The binder covered a surface of a bacterial DNA-binding protein where a group of helices lies beside a stretch of β-strands, presenting a mixture of nonpolar, polar and charged side chains. The binder was a nanobody (VHH), with three binding loops, CDR1 to CDR3.

Target sequence, possibly one domain of the full protein: MNQKSYIVNLGGLTDDDHPFGNVQGKATFRKLLDVVEAHPQYALFGISLADIEATDASFPRESVVAVAKHFKGERGFFLKDVKNRDLLDNWSYAAHAKDQPLTVWDGDNFEVIGPEISSSAKELLHYVLSKRSVTAAKVAETLEISVPNASTKLKKLLDQGYILRAEETAESGGIEYVYHAIGESA

Starting nanobody sequence: EVQLVESGGGVVQPGGSLRLSCAASGFFFAGYDMYWYRQAAGIERELIARITVADSTDYVDSVKGRFTISRDNSENTMYLQMNSLRAEDTGLYYCAANVNLKPGPDDIDYWGQGTLVTVSS

Predicted structure:
């Protein structure tokens, strides 16, 4: 799976710097589905807000958040180029309403919006987002816990939509999972 | 129990150097972003340097080029090398750690007790 992200200018899909409401949201959801289908080699999609000045909560809930939830575990969607932090209040409400987190990236810095996360899951998620990719074996070594325990913790983050997972051939010749941040390459 | 213990503070002349250490225990040190803050008398505690899990560093303009933050995950220790010290660098230096994932005010998960640096002639 390609670690590079495909960048979508959201303003280009909406033709509107202030998209709002369920109707525009669902129309944009369908356009995002078309973008994903046209780019089957990409697992990661960056949604640029550079040309978006404002939204309500309904628009992102029915568009970007909905598509992220639709592809949870298979494709990752992250936000970038957020100019106005007030925008994130509505997007955080939207992410919470769908029980689907989103990560906002600014270079090497990241913020996660959406549902509440436990303290222990927060530590592991922060580590994965900071490292960009990890294996259960590496997490187990670093945290001094068993590999099955590390795998269980990572699987929970995957199922909740915080990270992705890909299969790779290990040096031993078997199959191993690599867990990836939903964001741009470091 | 989580502990962050600073050491290496002291009295130094202008132009001098000090190396601060922050020894960490009781938490997953390698997974935390680490920070140095300082507090001069009558002033709010201010961030001066950050080093991330990925070893990316940032500095406030007033110390850039003079101070160097580093970490050694095998020793669970963070350092601040302070060169070309000035009188305005006098203050209480704190190490701090966080894994902040939410938008909003920057919350620090753990604080040290501080080590005093005095720059005087």
């Amino acid at each position: 799976m390609n670690q590079k992200s495909y960048i979508v200018n959201l303003g280009g899909l909406t033709d509107d710097d202030h998209p709002f409401g369920n109707v525009q949201g669902k129309a944009t959801f369908r356009k995002l589905l078309d973008v994903v289908e046209a780019h089957p080699q990409y697992a990661l999609f960056g949604i640029s807000l550079a040309d978006i000045e404002a939204t309500d909560a309904s628009f992102p809930r029915e568009s970007v958040v909905a598509v992220a939830k639709h592809f949870k575990g298979e494709r990752g969607f992250f936000l970038k180029d957020v100019k106005n932090r007030d925008l994130l209040d509505n997007w955080s409400y939207a992410a919470h309403a769908k029980d689907q987190p989103l990560t906002v990236w600014d270079g090497d810095n990241f913020e996660v919006i959406g549902p509440e996360i436990s303290s222990s899951a927060k530590e592991l998620l922060h580590y994965v987002l900071s490292k960009r990719s990890v294996t259960a074996a590496k997490v187990a070594e670093t945290l001094e816990i068993s590999v099955p325990n590390a795998s269980t913790k990572l699987k929970k983050l995957l199922d909740q939509g915080y990270i992705l997972r890909a299969e790779e051939t290990a040096e031993s010749g078997g199959i191993e999972y690599v867990y990836h941040a939903i964001g741009e390459s470091a | 129990e989580v502990q962050l213990v600073e050491s290496g503070g002291g009295v130094v002349q202008p132009g001098g150097s000090l190396r601060l250490s922050c020894a960490a225990s009781g938490f997953f040190f390698a997974g935390y972003d680490m920070y140095w803050y300082r507090q001069a008398a009558g002033i709010e505690r201010e961030l001066i340097a950050r080093i991330t899990v990925a070893d990316s560093t940032d500095y406030v303009d007033s110390v850039k080029g003079r101070f160097t933050i580093s970490r050694d995950n095998s020793e669970n220790t963070m350092y601040l090398q302070m060169n070309s010290l000035r009188a305005e660098d006098t203050g209480l230096y704190y190490c701090a750690a966080n894994v902040n994932l939410k938008p909003g005010p920057d919350d620090i998960d753990y604080w040290g007790q501080g080590t005093l640096v005095t720059v005087s002639s």

Residues were numbered sequentially along each chain, without an antibody numbering scheme. All structures and effects on binding described here were predicted by computation, and none was measured experimentally. Each mutant was compared with the parent sequence, meaning the best-ranked design at that point, and every substitution was in the nanobody.

The CDR3 substitution P103L ranked far worse than the starting sequence. P103 had rested against target E111, in the strand region, and the leucine mutant could not be placed on the target with confidence. Proline restricts the backbone, so its removal may have loosened the loop in this sequence, but there were no reliable new contacts against which to check that idea.

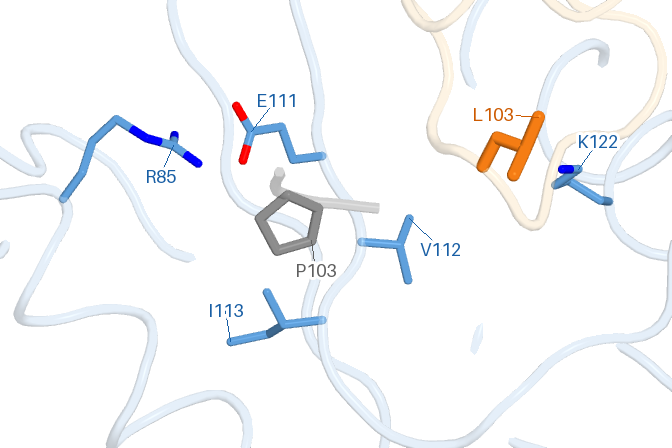
P103L laid onto the parent pose, with the old side chain in gray, the new one in orange and target residues, including R85, E111 and V112, in blue. Only one of the repeated predictions is pictured each time, with dashes for its possible hydrogen bonds; the text goes by what most predictions agree on, which may be fewer bonds.

G31S, in CDR1, was expected to reduce affinity sharply. The glycine backbone had formed a hydrogen bond with target H126, whereas the serine mutant had no dependable binding pose. A small hydroxyl group may have been a poor match for the partly nonpolar surface around target Y127.

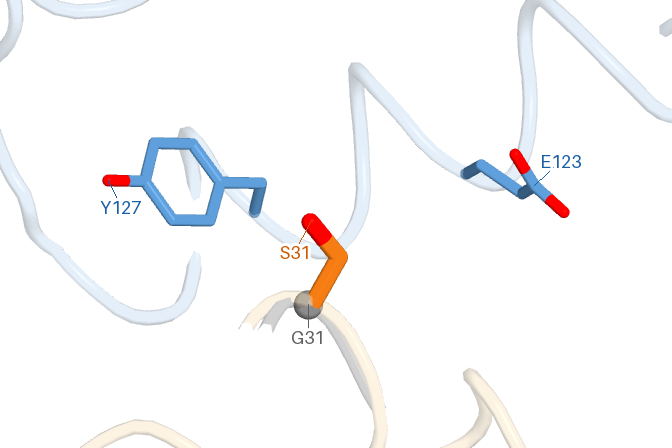
G31S superimposed on the parent pose, beside target E123 and Y127.

The CDR3 mutant L101K also ranked far worse. L101 had bridged the strand and helical parts of the site, making a backbone-to-backbone hydrogen bond with target V112 while lying against V112, K122, L125 and H126. No convincing complex was obtained with lysine, probably because a charged group is costly to bury where leucine had fitted.

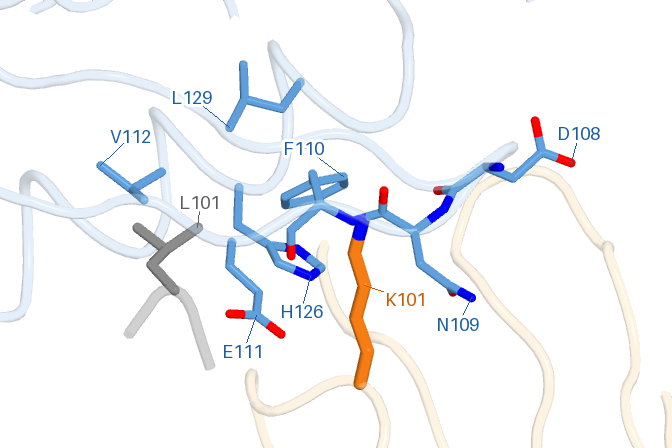
L101K laid onto the parent pose, near target F110, V112, H126 and L129.

A large loss of affinity was likewise expected for L101E/K102R, which left the starting sequence as the parent. Nanobody K102 had only grazed target V112, in contrast to the closely packed L101, and the double mutant could not be positioned reliably. The charge at position 101 was the likelier cause, although the two substitutions were not separated.

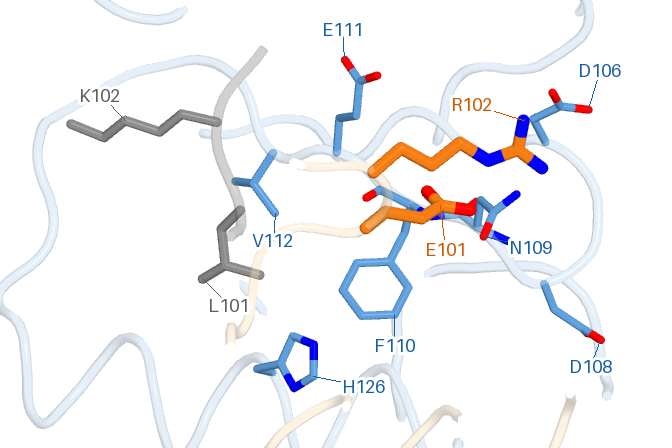
L101E/K102R overlaid on the parent pose, with target F110, E111, V112 and H126 among the residues shown.

G31M ranked better and became the parent sequence. Methionine kept the backbone hydrogen bond to target H126 and added packing against Y127, T142 and L143, while nanobody F28 gave up its contact with T142. The long, flexible, nonpolar side chain appeared to cover a helical patch that glycine could not reach and for which serine was presumably too short and polar.

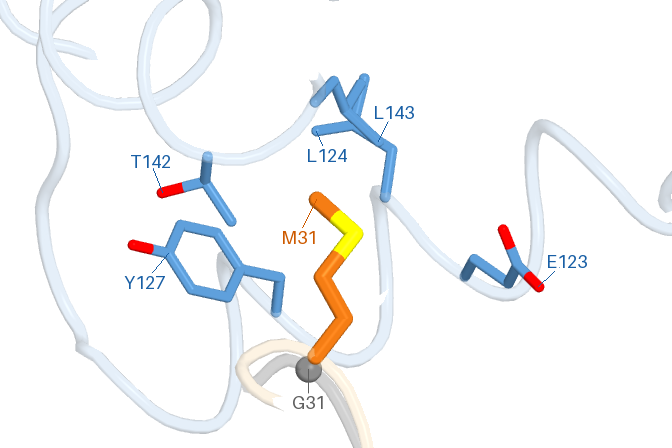
G31M beside target E123, L124, Y127, T142 and L143.

Exchanging that methionine for leucine, M31L, left the ranking essentially unchanged. Leucine preserved the backbone bond to target H126 and the packing on Y127 and L143, and it touched E123 in place of T142. The patch therefore seemed to accept nonpolar side chains of similar size but different shape. Methionine was retained.

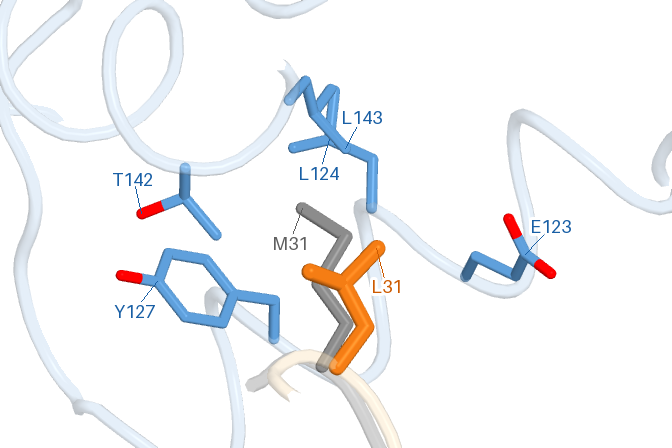
M31L with target E123, L124, Y127, T142 and L143.

F28W, also in CDR1, was expected to reduce affinity and was not kept. Tryptophan lay against target L143 just as phenylalanine had, but nanobody M31 lost its contact with target T142. Positions 28 and 31 shared one patch, and the larger ring may have crowded the methionine without gaining a new partner.

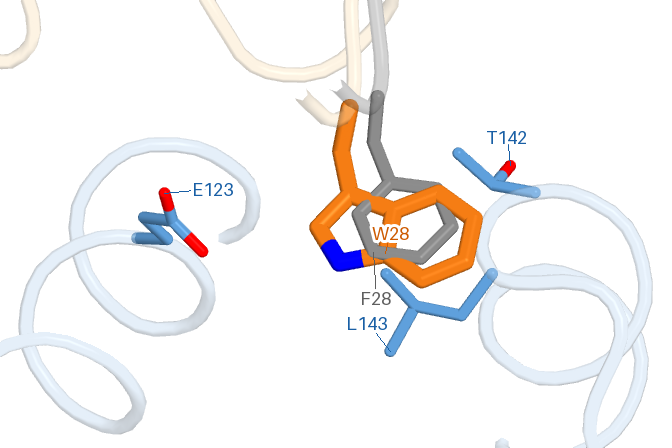
F28W near target E123, T142 and L143.

The CDR3 substitution V99N ranked far worse than the parent sequence. Valine had sat against target K122, E123 and H126, along one face of a helix, and with asparagine the binding pose became uncertain. Although these target residues are charged or polar, their carbon chains and ring faces offer nonpolar surface, which probably suited valine better than an amide needing hydrogen-bond partners.

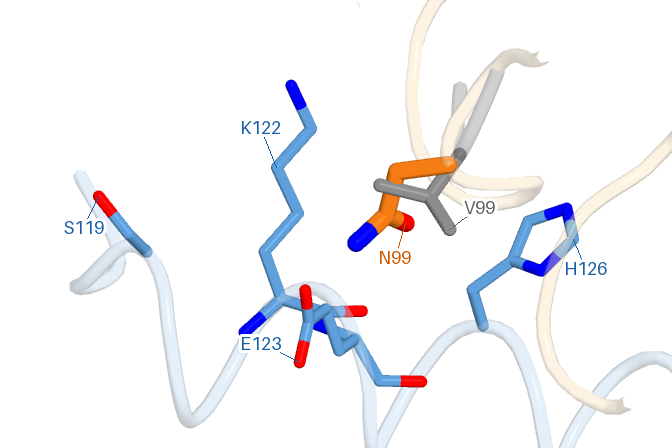
V99N laid onto the parent pose, alongside target S119, K122, E123 and H126.

T52P, in CDR2, was expected to reduce affinity greatly. T52 had made no consistent contact with the target, and the mutant gave no trustworthy complex, so contacts did not explain the result. Proline lacks a backbone NH and may have distorted the segment carrying nanobody R50 and V53, both of which did touch the target.

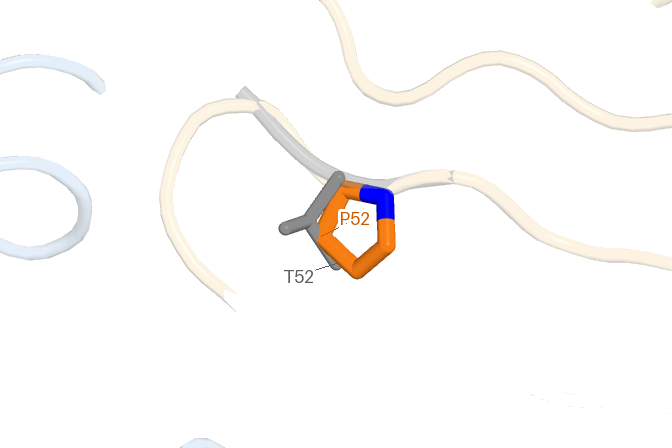
T52P superimposed on the parent pose, with no target residue near enough to be shown.

With Y32D, in CDR1, the design again ranked far worse. The tyrosine had both packed against target E123 and formed a hydrogen bond with it, and the aspartate mutant could not be placed confidently. Aspartate removed the aromatic surface and would have brought a negative charge close to the glutamate, plausibly turning an attraction into a repulsion.

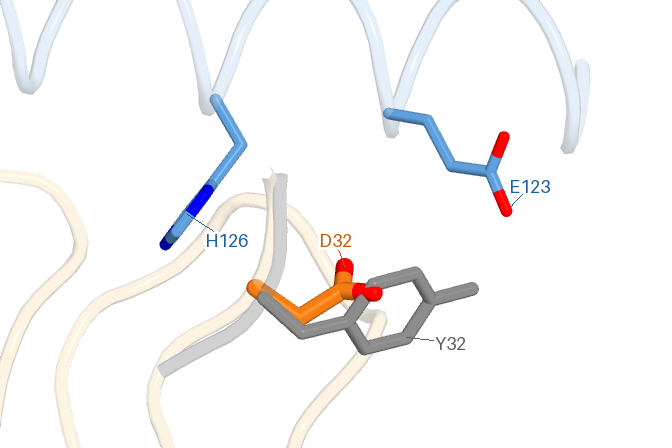
Y32D overlaid on the parent pose, next to target E123 and H126.

The CDR2 mutant S56R ranked about level with the parent sequence and was not carried forward. Serine had scarcely reached target D108, whereas arginine packed against it and formed a salt bridge. The arginine also came near the positive charge of target R132. That repulsion, together with the cost of ordering a long side chain, may have cancelled the benefit of the ion pair.

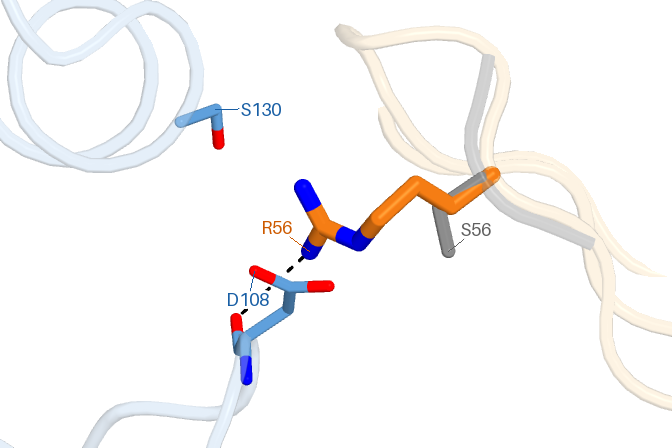
S56R with target D108 and S130.

V53I/L101I, spanning CDR2 and CDR3, was expected to reduce affinity substantially. At position 53, isoleucine kept the valine's contacts with target Y127 and S130 but lost K131. In this parent, L101 lay against target F110, V112, K122 and H126; isoleucine preserved the backbone bond to V112 but exchanged F110 for I117. Both positions remained nonpolar, which suggested that side-chain shape mattered, although the loss could not be assigned to either one.

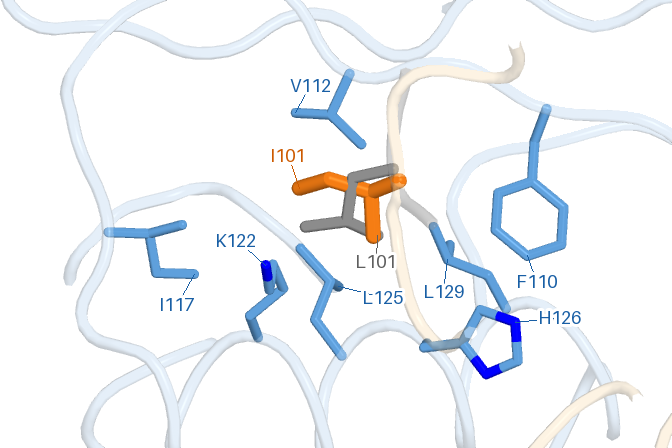
L101I from the double mutant, among target F110, V112, I117, K122 and H126.

F28Y/L101V ranked far worse as well. Tyrosine at position 28 maintained the contact with target L143. Valine at position 101 still made the backbone bond to target V112 but packed only against H126, having lost its packing on F110, V112 and K122. The contacts thus pointed to the shorter side chain underfilling its site, though a contribution from F28Y could not be excluded.

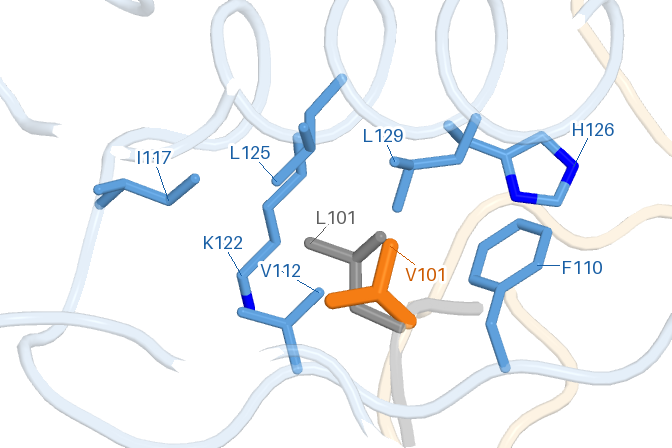
L101V from the double mutant, with target F110, V112, K122, L125 and H126.

For D33A/P103L, affinity was expected to fall steeply. D33, in CDR1, had formed a hydrogen bond with target H126, and P103 had touched target E111; no reliable pose emerged once both were replaced. Alanine cannot make that side-chain bond, but P103L alone had already ranked far worse in the starting sequence, so the cost of D33A itself remained unresolved.

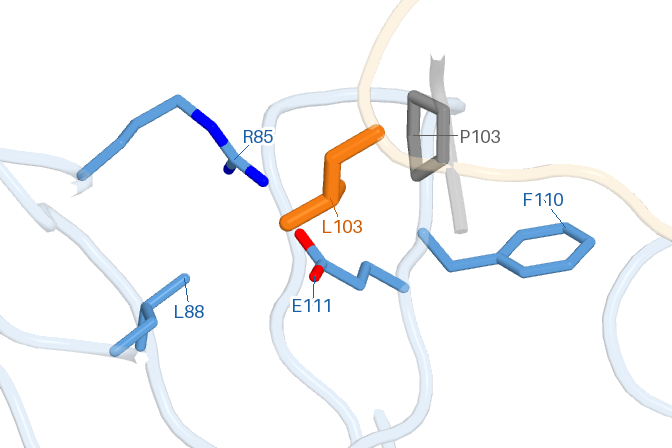
P103L from the double mutant laid onto the parent pose, near target R85, L88, F110 and E111.

F28T/N98A was expected to enhance affinity, and both substitutions joined G31M in the parent sequence. Threonine at position 28 contacted target T142 as well as L143, where phenylalanine had touched only L143. Position 98, in CDR3, merely brushed target H126 as either asparagine or alanine. A smaller residue may have fitted more easily beside nanobody M31, or alanine may have influenced the conformation of CDR3, but neither substitution was examined alone.

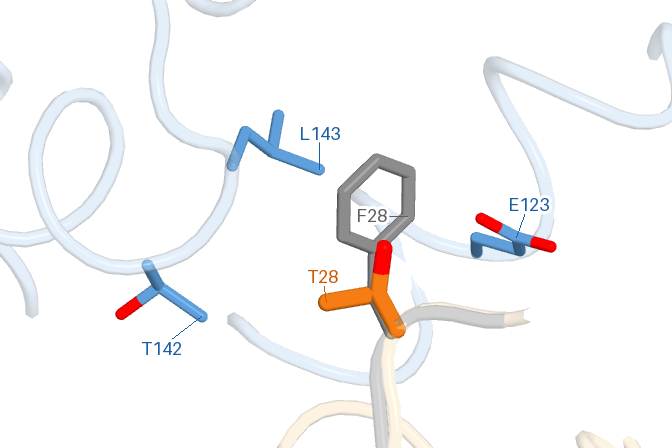
F28T from the double mutant, beside target E123, T142 and L143.

P103L, introduced into this parent sequence, ranked better and was carried forward. Where proline had touched only target E111, leucine lay across D106, N109, F110 and E111 and formed a backbone hydrogen bond with E111. Its greater reach, and a backbone freed from the proline ring, probably allowed a closer fit to the strands. The same substitution had ranked far worse in the starting sequence, so its effect apparently depended on one or more of G31M, F28T and N98A. The contacts did not reveal which.

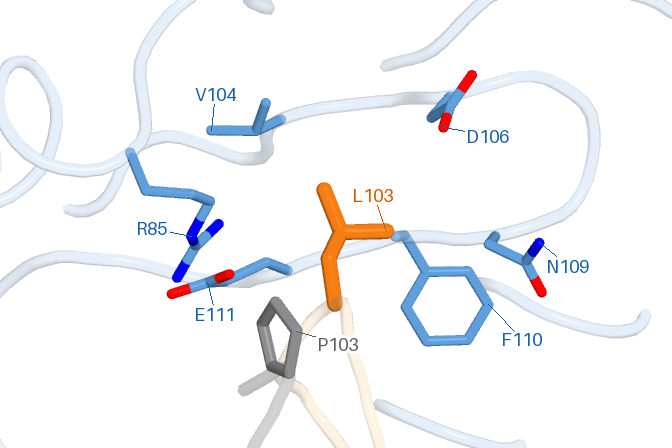
P103L with target R85, V104, D106, N109, F110 and E111.

L101Y ranked far worse than the new parent sequence. Tyrosine retained the backbone bond to target V112 and the packing on V112 and K122, but it lost F110 and H126 and touched I117 instead. Elsewhere, nanobody M31 lost its backbone bond to target H126, and nanobody V99 no longer packed against target K122. The ring was probably too bulky for the site and displaced neighboring parts of the interface.

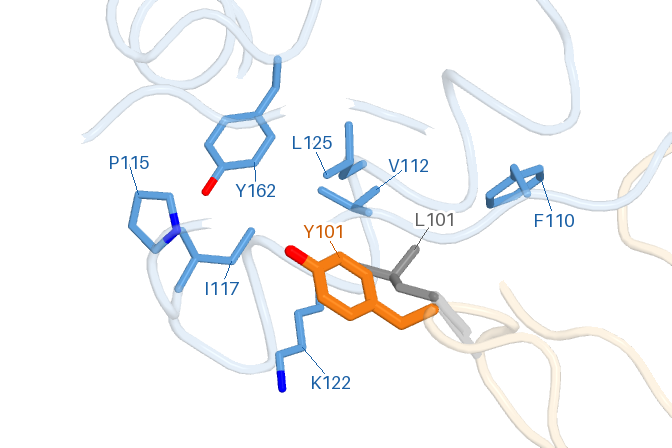
L101Y among target F110, V112, I117, K122 and L125.

A30K/R50A, in CDR1 and CDR2, was expected to reduce affinity severely. A30 had been in only marginal contact with target Y127 and T142, and lysine packed against T142. Alanine at position 50, however, lost the arginine's hydrogen bond to target N109 and made no lasting contact of its own. Nanobody T28 also parted from target L143, and nanobody L103 from target D106. Removal of the arginine was a plausible cause, but the lysine may also have disturbed CDR1.

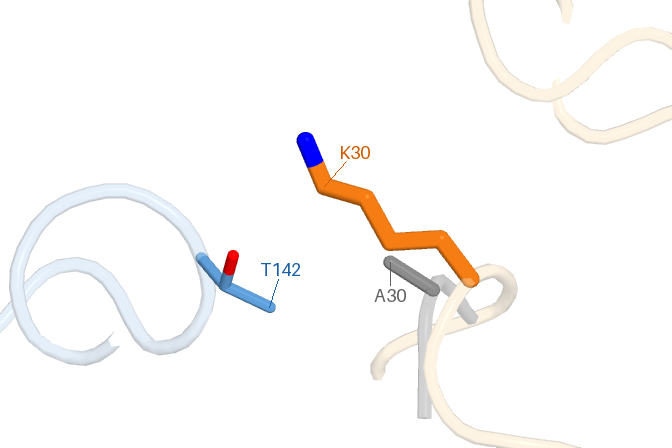
A30K from the double mutant, next to target T142.

The best design overall carried F28T/G31M/N98A/P103L. It ranked far better than the starting sequence, and its interface was predicted with confidence.

Its sequence was: EVQLVESGGGVVQPGGSLRLSCAASGFTFAMYDMYWYRQAAGIERELIARITVADSTDYVDSVKGRFTISRDNSENTMYLQMNSLRAEDTGLYYCAAAVNLKLGPDDIDYWGQGTLVTVSS

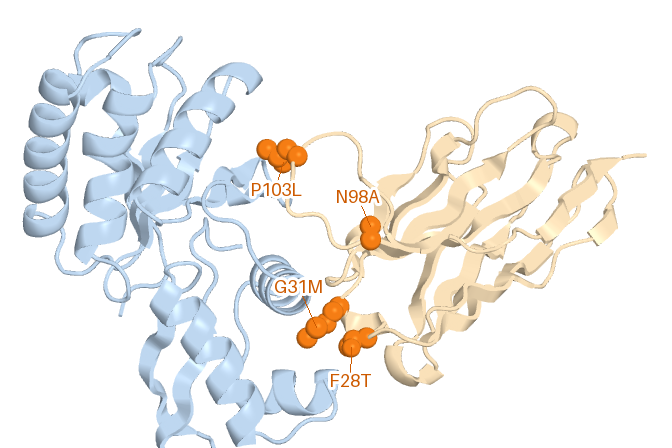
The whole final complex, with the target in pale blue, the nanobody in pale orange and the side chains that differ from the start as orange spheres.

Taken together, the predictions favored a binder that covered both the helices and the strands with closely fitted side chains, supported by backbone hydrogen bonds. On the helical side, they favored methionine or leucine at position 31, against target Y127 and L143, and valine at position 99, against target K122, E123 and H126. Threonine at position 28 and alanine at position 98 were favored as a pair. Between helix and strand, leucine was preferred at position 101, bonded through its backbone to target V112; every mutant with a charged, β-branched or aromatic residue there ranked far worse, although several carried a second substitution. Leucine at position 103 extended the interface across target D106 and N109 to E111, but was favored only once the other retained substitutions were present.

The best-ranked design also kept V53 against target Y127, S130 and K131, along with the hydrogen bonds from Y32 to target E123, D33 to target H126 and R50 to target N109. Of these nanobody residues, only Y32 was varied alone. An added salt bridge from position 56 brought no expected gain in affinity. The predictions disfavored tryptophan at position 28, serine at 31, asparagine at 99, proline at 52 and an aspartate at 32 facing target E123.